The target was a Big-1 domain-containing protein from Enterobacteriaceae.

Target sequence: MQSIGYTPIQERANVGTQEINCIDFCVKEGDTPVGGLTLSFLCNGHARLSHTTQVTDKQGIARVYLASETKEDVSIKAFYYDRGELNFQYAIVNFI

Starting minibinder: MESEEVEERRRQNLINRLKRIIAKMFGDKGYIEAVRMLFSYIDRIVDLKYLRQALRNLRKLEDEKNFSLEEKLQIAIILIRAAVRAARREQ

All complexes were modelled, and every binding outcome is a prediction drawn from those models rather than a measurement.

Design 1 made the swap p.Lys60Asn in helix 3 of the starting binder, the first incumbent (the best design so far). Lys60 had formed a salt bridge with the target's Glu85, hydrogen-bonded to the backbone of Leu86 and rested on Phe88. Predicted affinity decreased sharply, and the swap was dropped. The model gave no reliable placement for the binder. Asparagine, short and uncharged, probably could not span the same partners.

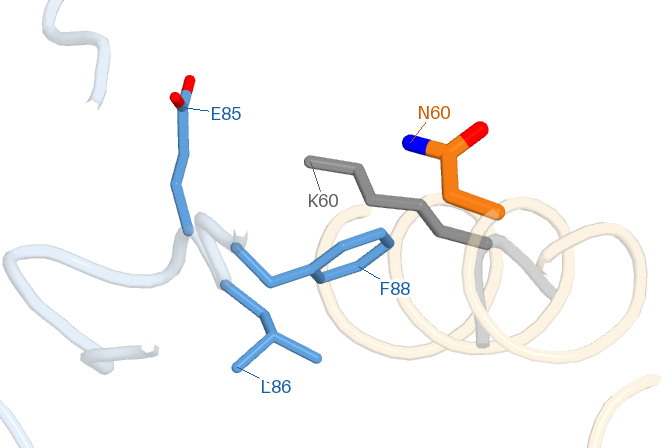
Close-up of p.Lys60Asn, with the old side chain in gray, the new one in orange and the target's Glu85, Leu86 and Phe88 in blue. Each close-up shows one of several predicted models, with close polar atoms joined by dashes; the description keeps to bonds found in a majority of the models.

Design 2 combined p.Ala23Val, p.Asn57Ser, p.Phe67Trp and p.Ile75Val. Ala23 had no lasting target contact, while Asn57 had hydrogen-bonded to the target backbone at Gly84 and Leu86. Phe67, in the loop between helices 3 and 4, had lain against the target's Lys77 and Phe88, and Ile75 against its Leu42, Phe79 and Leu86. The design was inferior by the score and was discarded. Its binding mode was uncertain, and no single swap could be blamed.

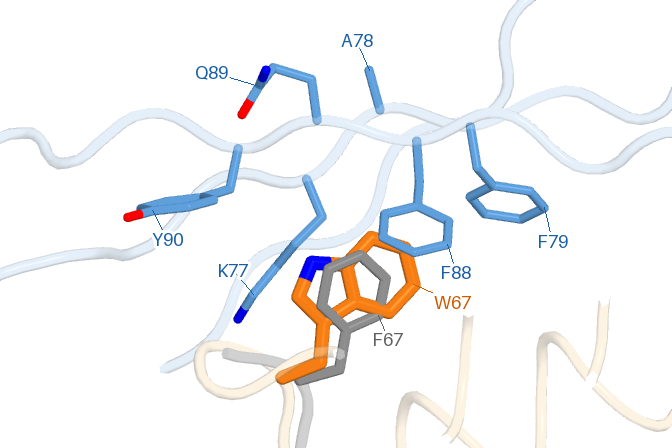
The p.Phe67Trp site with the target's Lys77, Phe79, Phe88 and Tyr90.

Design 3 carried p.Gln53Asn in helix 3, where the glutamine had leaned on Gly84 in a target loop. Predicted affinity increased, making this the incumbent. Asn53 kept the amide on a shorter side chain and only grazed Gly84, so the contacts did not explain the gain.

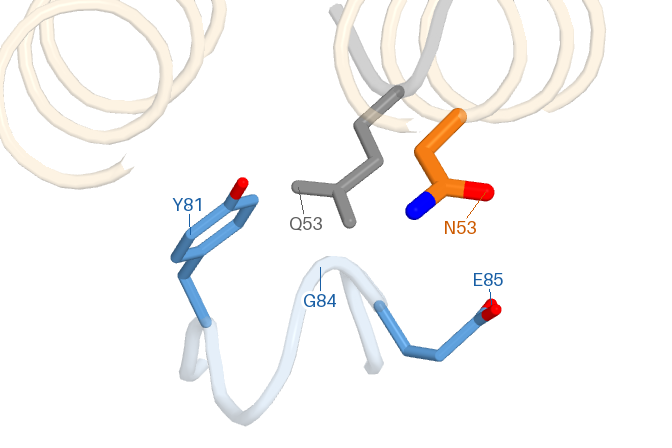
The p.Gln53Asn swap beside the target's Tyr81, Gly84 and Glu85.

Design 4 brought together p.Phe67His, p.Ala82Glu and p.Ala83Leu. Phe67 had packed against the target's Lys77 and Phe88; in helix 4, Ala82 had sat against its Tyr81 and Ala83 had just brushed that ring. By the score, the variant was far inferior to the incumbent, which stayed. No dependable complex emerged. A more polar ring at 67 or a charge beside Tyr81 may have disturbed nonpolar packing, but the effects could not be separated.

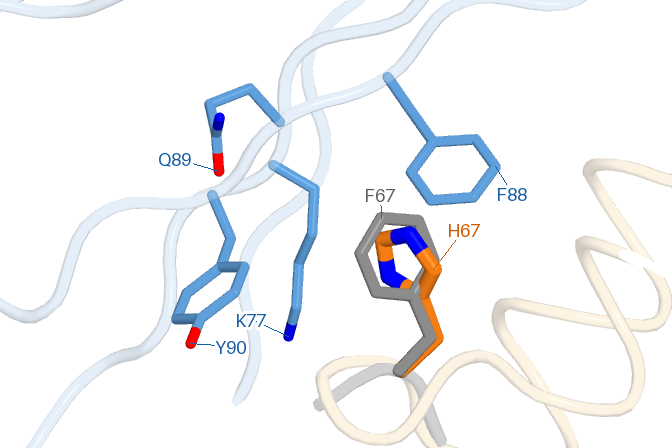
The p.Phe67His swap laid onto the earlier design's pose, near the target's Lys77, Phe88 and Tyr90.

Design 5 introduced p.Asn53Glu, p.Asn57Tyr, p.Glu71Val and p.Ile78Asp. In helix 3, Asn53 had skimmed the target's Gly84, and Asn57 had bonded to the backbone of Gly84 and Leu86. In helix 4, Glu71 had touched the target's Leu42 and paired with its Lys77, while Ile78 had packed on its Phe79. A large decrease in predicted affinity ruled the set out. The binder's position was unresolved. Removing a salt-bridge partner and putting a carboxylate beside an aromatic ring were both plausible costs.

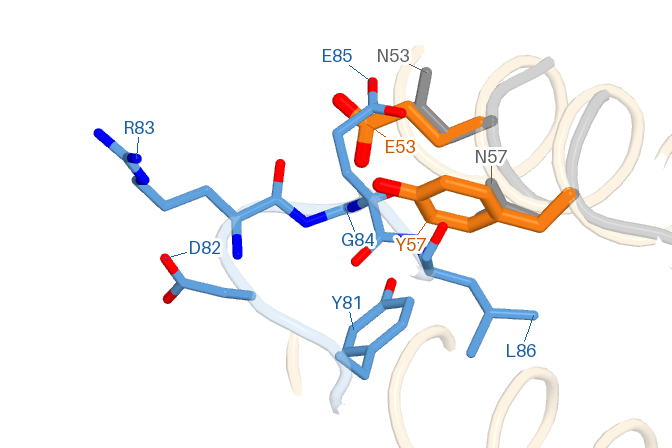
The p.Asn57Tyr and p.Asn53Glu swaps laid onto the earlier design's pose, beside target residues Tyr81 through Leu86.

Design 6 tested p.Ala82Ser, at the helix 4 methyl group that met the target's Tyr81. It was inferior by the score, so alanine stayed. Ser82 still touched Tyr81, but its hydroxyl gained no hydrogen bond to the target, perhaps leaving a polar group poorly satisfied.

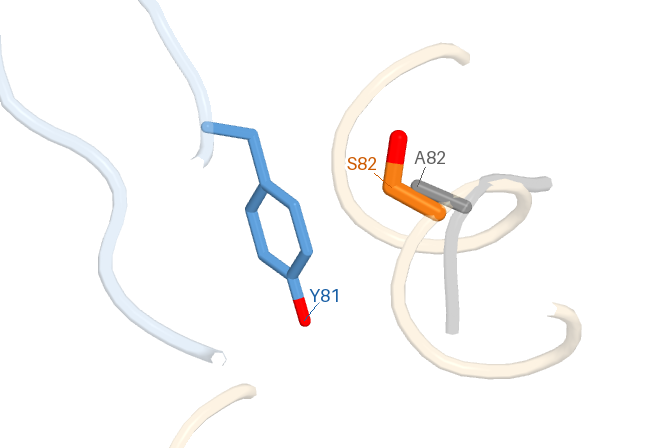
The p.Ala82Ser swap next to the target's Tyr81.

Design 7 made p.Ile75Thr in helix 4, where isoleucine had contacted a hydrophobic patch formed by the target's Leu42, Phe79 and Leu86. Predicted affinity decreased greatly, and the incumbent held. The model could not dock this variant with confidence. Threonine is smaller and more polar, and in this sequence context it may have left the patch too thinly covered.

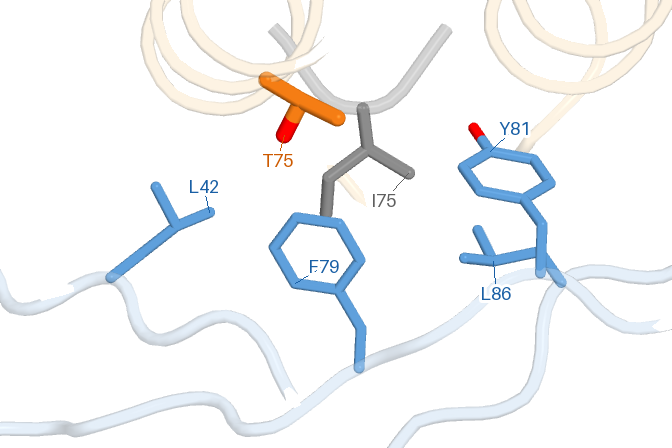
The p.Ile75Thr swap among the target's Leu42, Phe79, Tyr81 and Leu86.

Design 8 introduced p.Phe67Lys, replacing the loop ring that lay on the target's Lys77 and Phe88. The result was far inferior by the score and was set aside. No trustworthy arrangement of the two chains was found. Lysine removed the flat aromatic face and would have brought a positive charge near Lys77, both likely penalties.

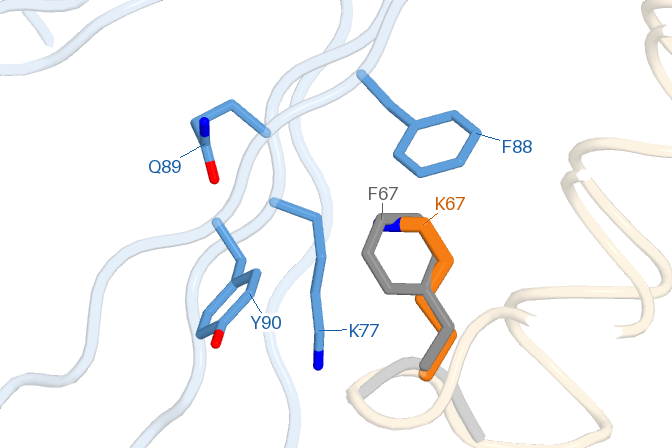
The p.Phe67Lys swap laid onto the earlier design's pose, with the target's Lys77, Phe88 and Tyr90.

Design 9 returned to the alanine facing the target's Tyr81, with p.Ala82Met. Predicted affinity decreased, and the swap was not kept. Met82 touched Tyr81 without finding another partner. Together with the serine result, this suggested that the position suited a side chain both small and nonpolar.

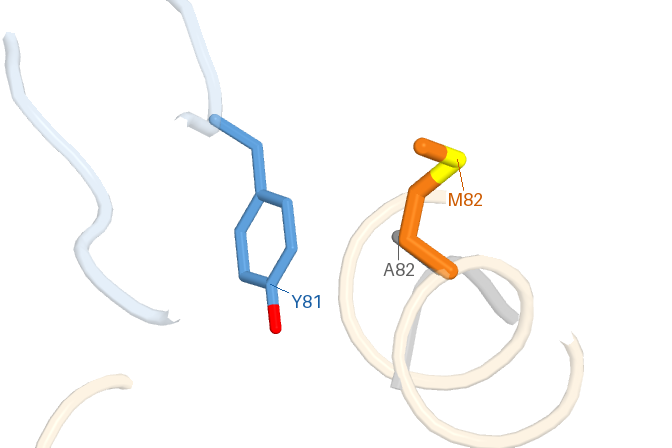
The p.Ala82Met swap next to the target's Tyr81.

Design 10 carried p.Leu69Ala, at a helix 4 position with no persistent target contact. Superior by the score, it became the incumbent. Ala69 did not engage the target either, but the binder's Leu61 now packed against the target's Leu86. The effect was probably indirect, with the smaller side chain letting the helices settle differently.

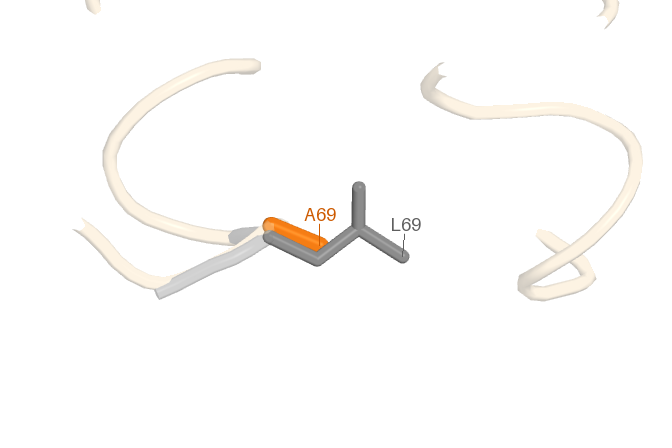
The p.Leu69Ala swap, with no target residue close enough to be drawn.

Design 11 made the loop swap p.Asn66Met. Asn66 had packed against and hydrogen-bonded to the target's Tyr90, and had a backbone hydrogen bond with its Lys77. Predicted affinity was essentially unchanged, so the incumbent remained. Met66 kept the packing and the Lys77 bond but lost the bond to Tyr90. That bond may have been worth little, or methionine's nonpolar surface may have compensated.

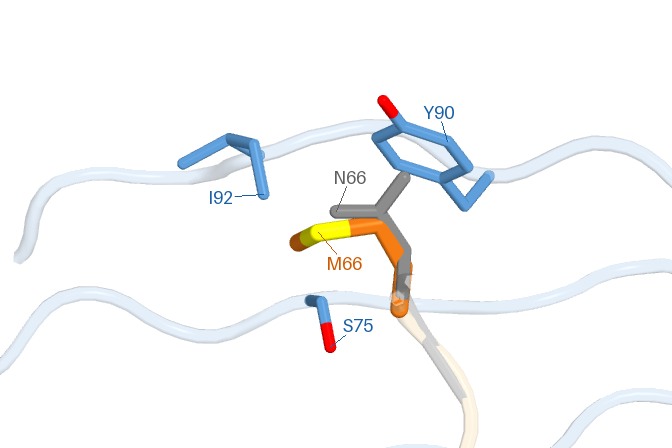
The p.Asn66Met swap near the target's Ser75, Tyr90 and Ile92.

Design 12 combined p.Ile75Thr, p.Ile78Thr and p.Ala83Ile, all in helix 4. Ile75 had covered the target's Leu42, Phe79 and Leu86, Ile78 had touched its Phe79, and Ala83 had no stable contact. Predicted affinity increased, and all three passed into the new incumbent. Both threonines packed on Phe79, and Thr75 kept Leu86 while losing Leu42. Ile83 reached the target's Tyr81, and the binder's Asn53 gained hydrogen bonds to Tyr81 and the Gly84 backbone. Since p.Ile75Thr alone had fared badly in design 7, its effect evidently depended on context. New contacts around Tyr81 may have offset it, though no single swap could be credited.

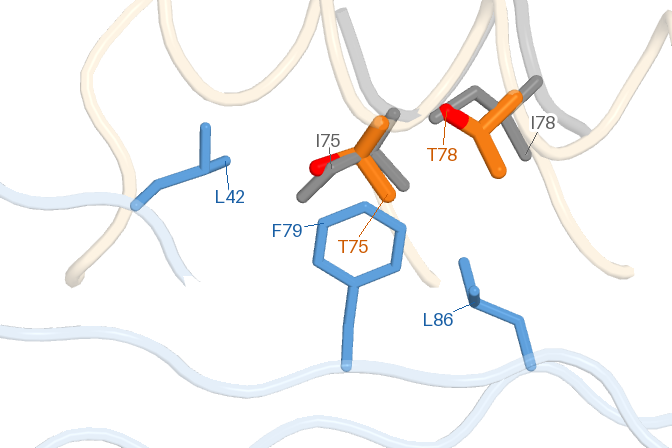
The p.Ile75Thr and p.Ile78Thr swaps against the target's Leu42, Phe79 and Leu86.

Design 13 introduced p.Arg56Glu, p.Lys60Gly, p.Glu64Asp and p.Phe67Ala. Arg56 and Lys60 had both formed salt bridges with the target's Glu85, and had bonded to its backbone at Gly84 and Leu86, respectively. Lys60, Glu64 and Phe67 had all touched the target's Phe88, with Phe67 also meeting Lys77. The score placed this design far below the incumbent, and it was dropped. The model found no convincing complex. Likely contributors were an acid facing Glu85 in place of two positive charges, and the loss of much of the packing around Phe88.

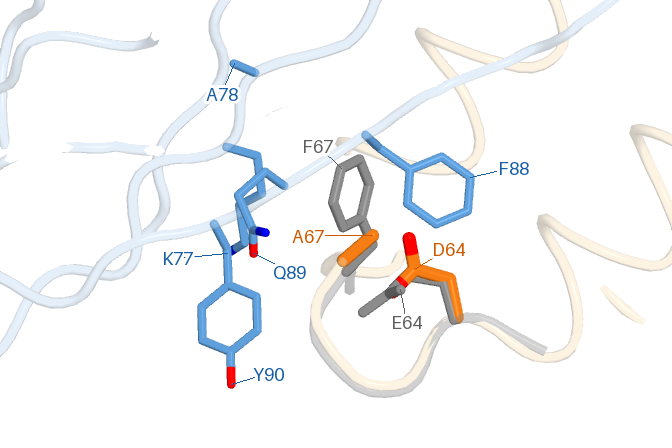
The p.Phe67Ala and p.Glu64Asp swaps laid onto the earlier design's pose, near the target's Lys77, Phe88 and Tyr90.

Design 14 repeated p.Asn66Met on the newer incumbent, where Asn66 still bonded to the target's Lys77 and Tyr90. The two were about level by the score, and asparagine was retained. This time Met66 kept only the packing on Tyr90, suggesting that neither hydrogen bond was essential with methionine there.

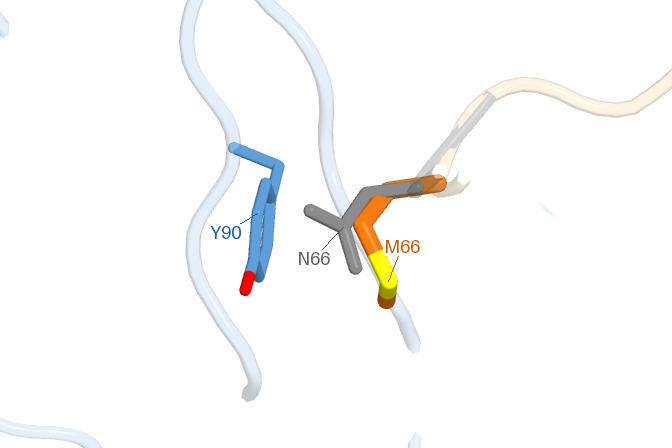
The p.Asn66Met swap beside the target's Tyr90.

Design 15 tested p.Arg56Trp in helix 3. The arginine had hydrogen-bonded to the target's Gly84 backbone and formed a salt bridge with Glu85. Predicted affinity decreased steeply, leaving the incumbent in place. Trp56 lay against Glu85 but made neither polar interaction. A neutral ring was apparently a poor substitute for a charged hydrogen-bond donor at this acidic spot.

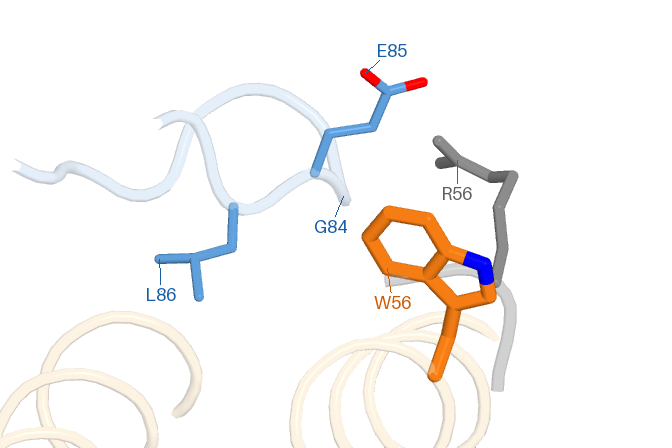
The p.Arg56Trp swap with the target's Gly84, Glu85 and Leu86.

Design 16 joined p.Asp28Pro, p.Asn57Ser, p.Asp63Arg and p.Ala86Glu. Of the four binder residues, only Asn57 had steadily engaged the target, packing on Glu85 and Leu86 and bonding to the backbone of Gly84 and Leu86. This design was superior by the score and took over as incumbent. Ser57 kept only the packing on Leu86, Pro28 and Arg63 made no regular contact, and the binder's Glu86 grazed the target's Tyr81. Elsewhere, Asn53 lost its bond to Gly84 and Ala82 its contact with Tyr81. These mostly lost contacts did not account for the improvement, which may have arisen within the binder.

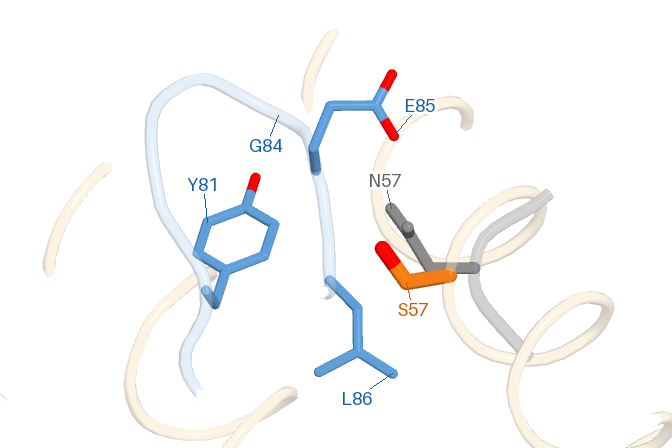
The p.Asn57Ser swap near the target's Tyr81, Gly84, Glu85 and Leu86.

Design 17 made four swaps in helix 4: p.Glu71Asp, p.Leu79Met, p.Ile83Val and p.Glu86Lys. Glu71 had touched the target's Leu42, paired with Lys77 and bonded to the Asn44 backbone. The binder's Leu79 and Ile83 had packed on the target's Tyr81, which Glu86 had only brushed. Predicted affinity decreased, and none was carried forward. The shorter Asp71 kept its salt bridge but lost Asn44. Met79 and Val83 still met Tyr81, Met79 also reached the target's Leu86, and Lys86 had no stable partner. Elsewhere, Ser57 gained a bond to the Leu86 backbone and Leu61 met Phe88, but the binder's Asn53, Arg56 and Asn66 lost polar links to Tyr81, Glu85 and Lys77, respectively. The losses probably outweighed the gains.

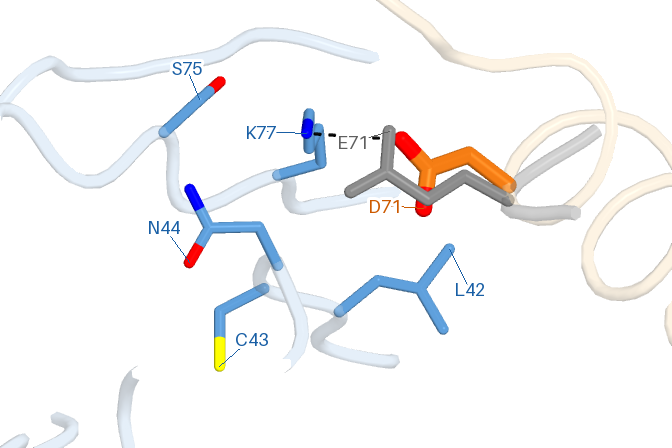
The p.Glu71Asp swap with the target's Leu42, Asn44 and Lys77.

Design 18 carried p.Phe67Ile, at the loop residue resting on the target's Lys77 and Phe88. It proved far inferior by the score and was rejected. Ile67 touched Phe88 but not Lys77, and the binder's Asn53, Lys60 and Asn66 lost hydrogen bonds to the target's Tyr81, Asn87 and Lys77, respectively. Hydrophobicity alone seemed insufficient; the shape of the phenyl ring probably helped seat the whole interface.

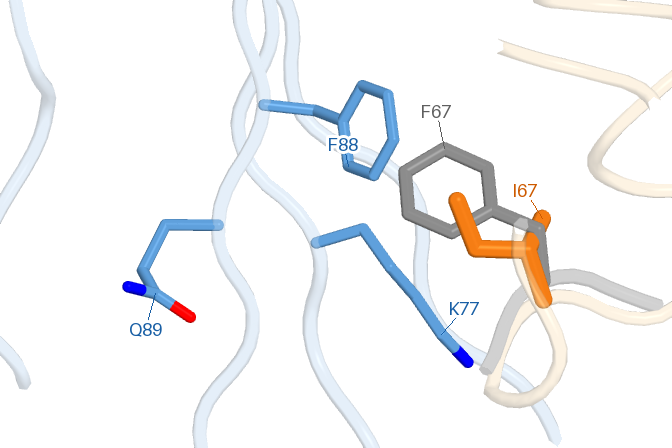
The p.Phe67Ile swap beside the target's Lys77, Phe88 and Gln89.

Design 16 was the best overall, with a confidently modelled interface and predicted affinity far above that of the starting binder. It accumulated p.Asp28Pro, p.Gln53Asn, p.Asn57Ser, p.Asp63Arg, p.Leu69Ala, p.Ile75Thr, p.Ile78Thr, p.Ala83Ile and p.Ala86Glu.

Final sequence: MESEEVEERRRQNLINRLKRIIAKMFGPKGYIEAVRMLFSYIDRIVDLKYLRNALRSLRKLEREKNFSAEEKLQTAITLIRAIVREARREQ

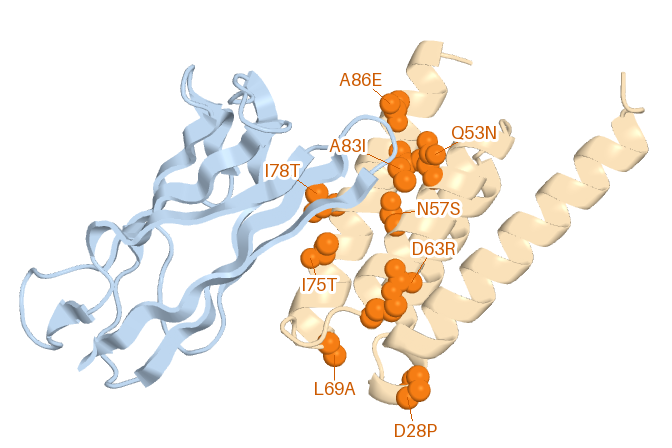
The whole final complex, with the target in pale blue, the binder in pale orange and side chains that differ from the start as orange spheres.

The predictions favored a binder that laid helix 3, helix 4 and their connecting loop across the target's strands. They favored phenylalanine at binder position 67, against the target's Lys77 and Phe88; every design that replaced it fared worse. Long, positive side chains suited positions 56 and 60, with Arg56 pairing with the target's Glu85 and Lys60 reaching Leu86, Asn87 and Phe88. Glutamate at 71 complemented the target's Lys77 and reached Asn44, although it was never varied alone.

Around the target's Tyr81, the preferred design had Asn53 as a hydrogen-bond partner, Leu79 and Ile83 for nonpolar packing, and a small Ala82 nearby. The target's Phe79 and Leu86 were covered by the binder's Ser57, Leu61, Thr75 and Thr78, and position 66 accepted either asparagine or methionine against Tyr90. The predictions argued against removing the positive side chains near Glu85, putting serine or methionine at 82, or introducing threonine at 75 without the changes that accompanied it.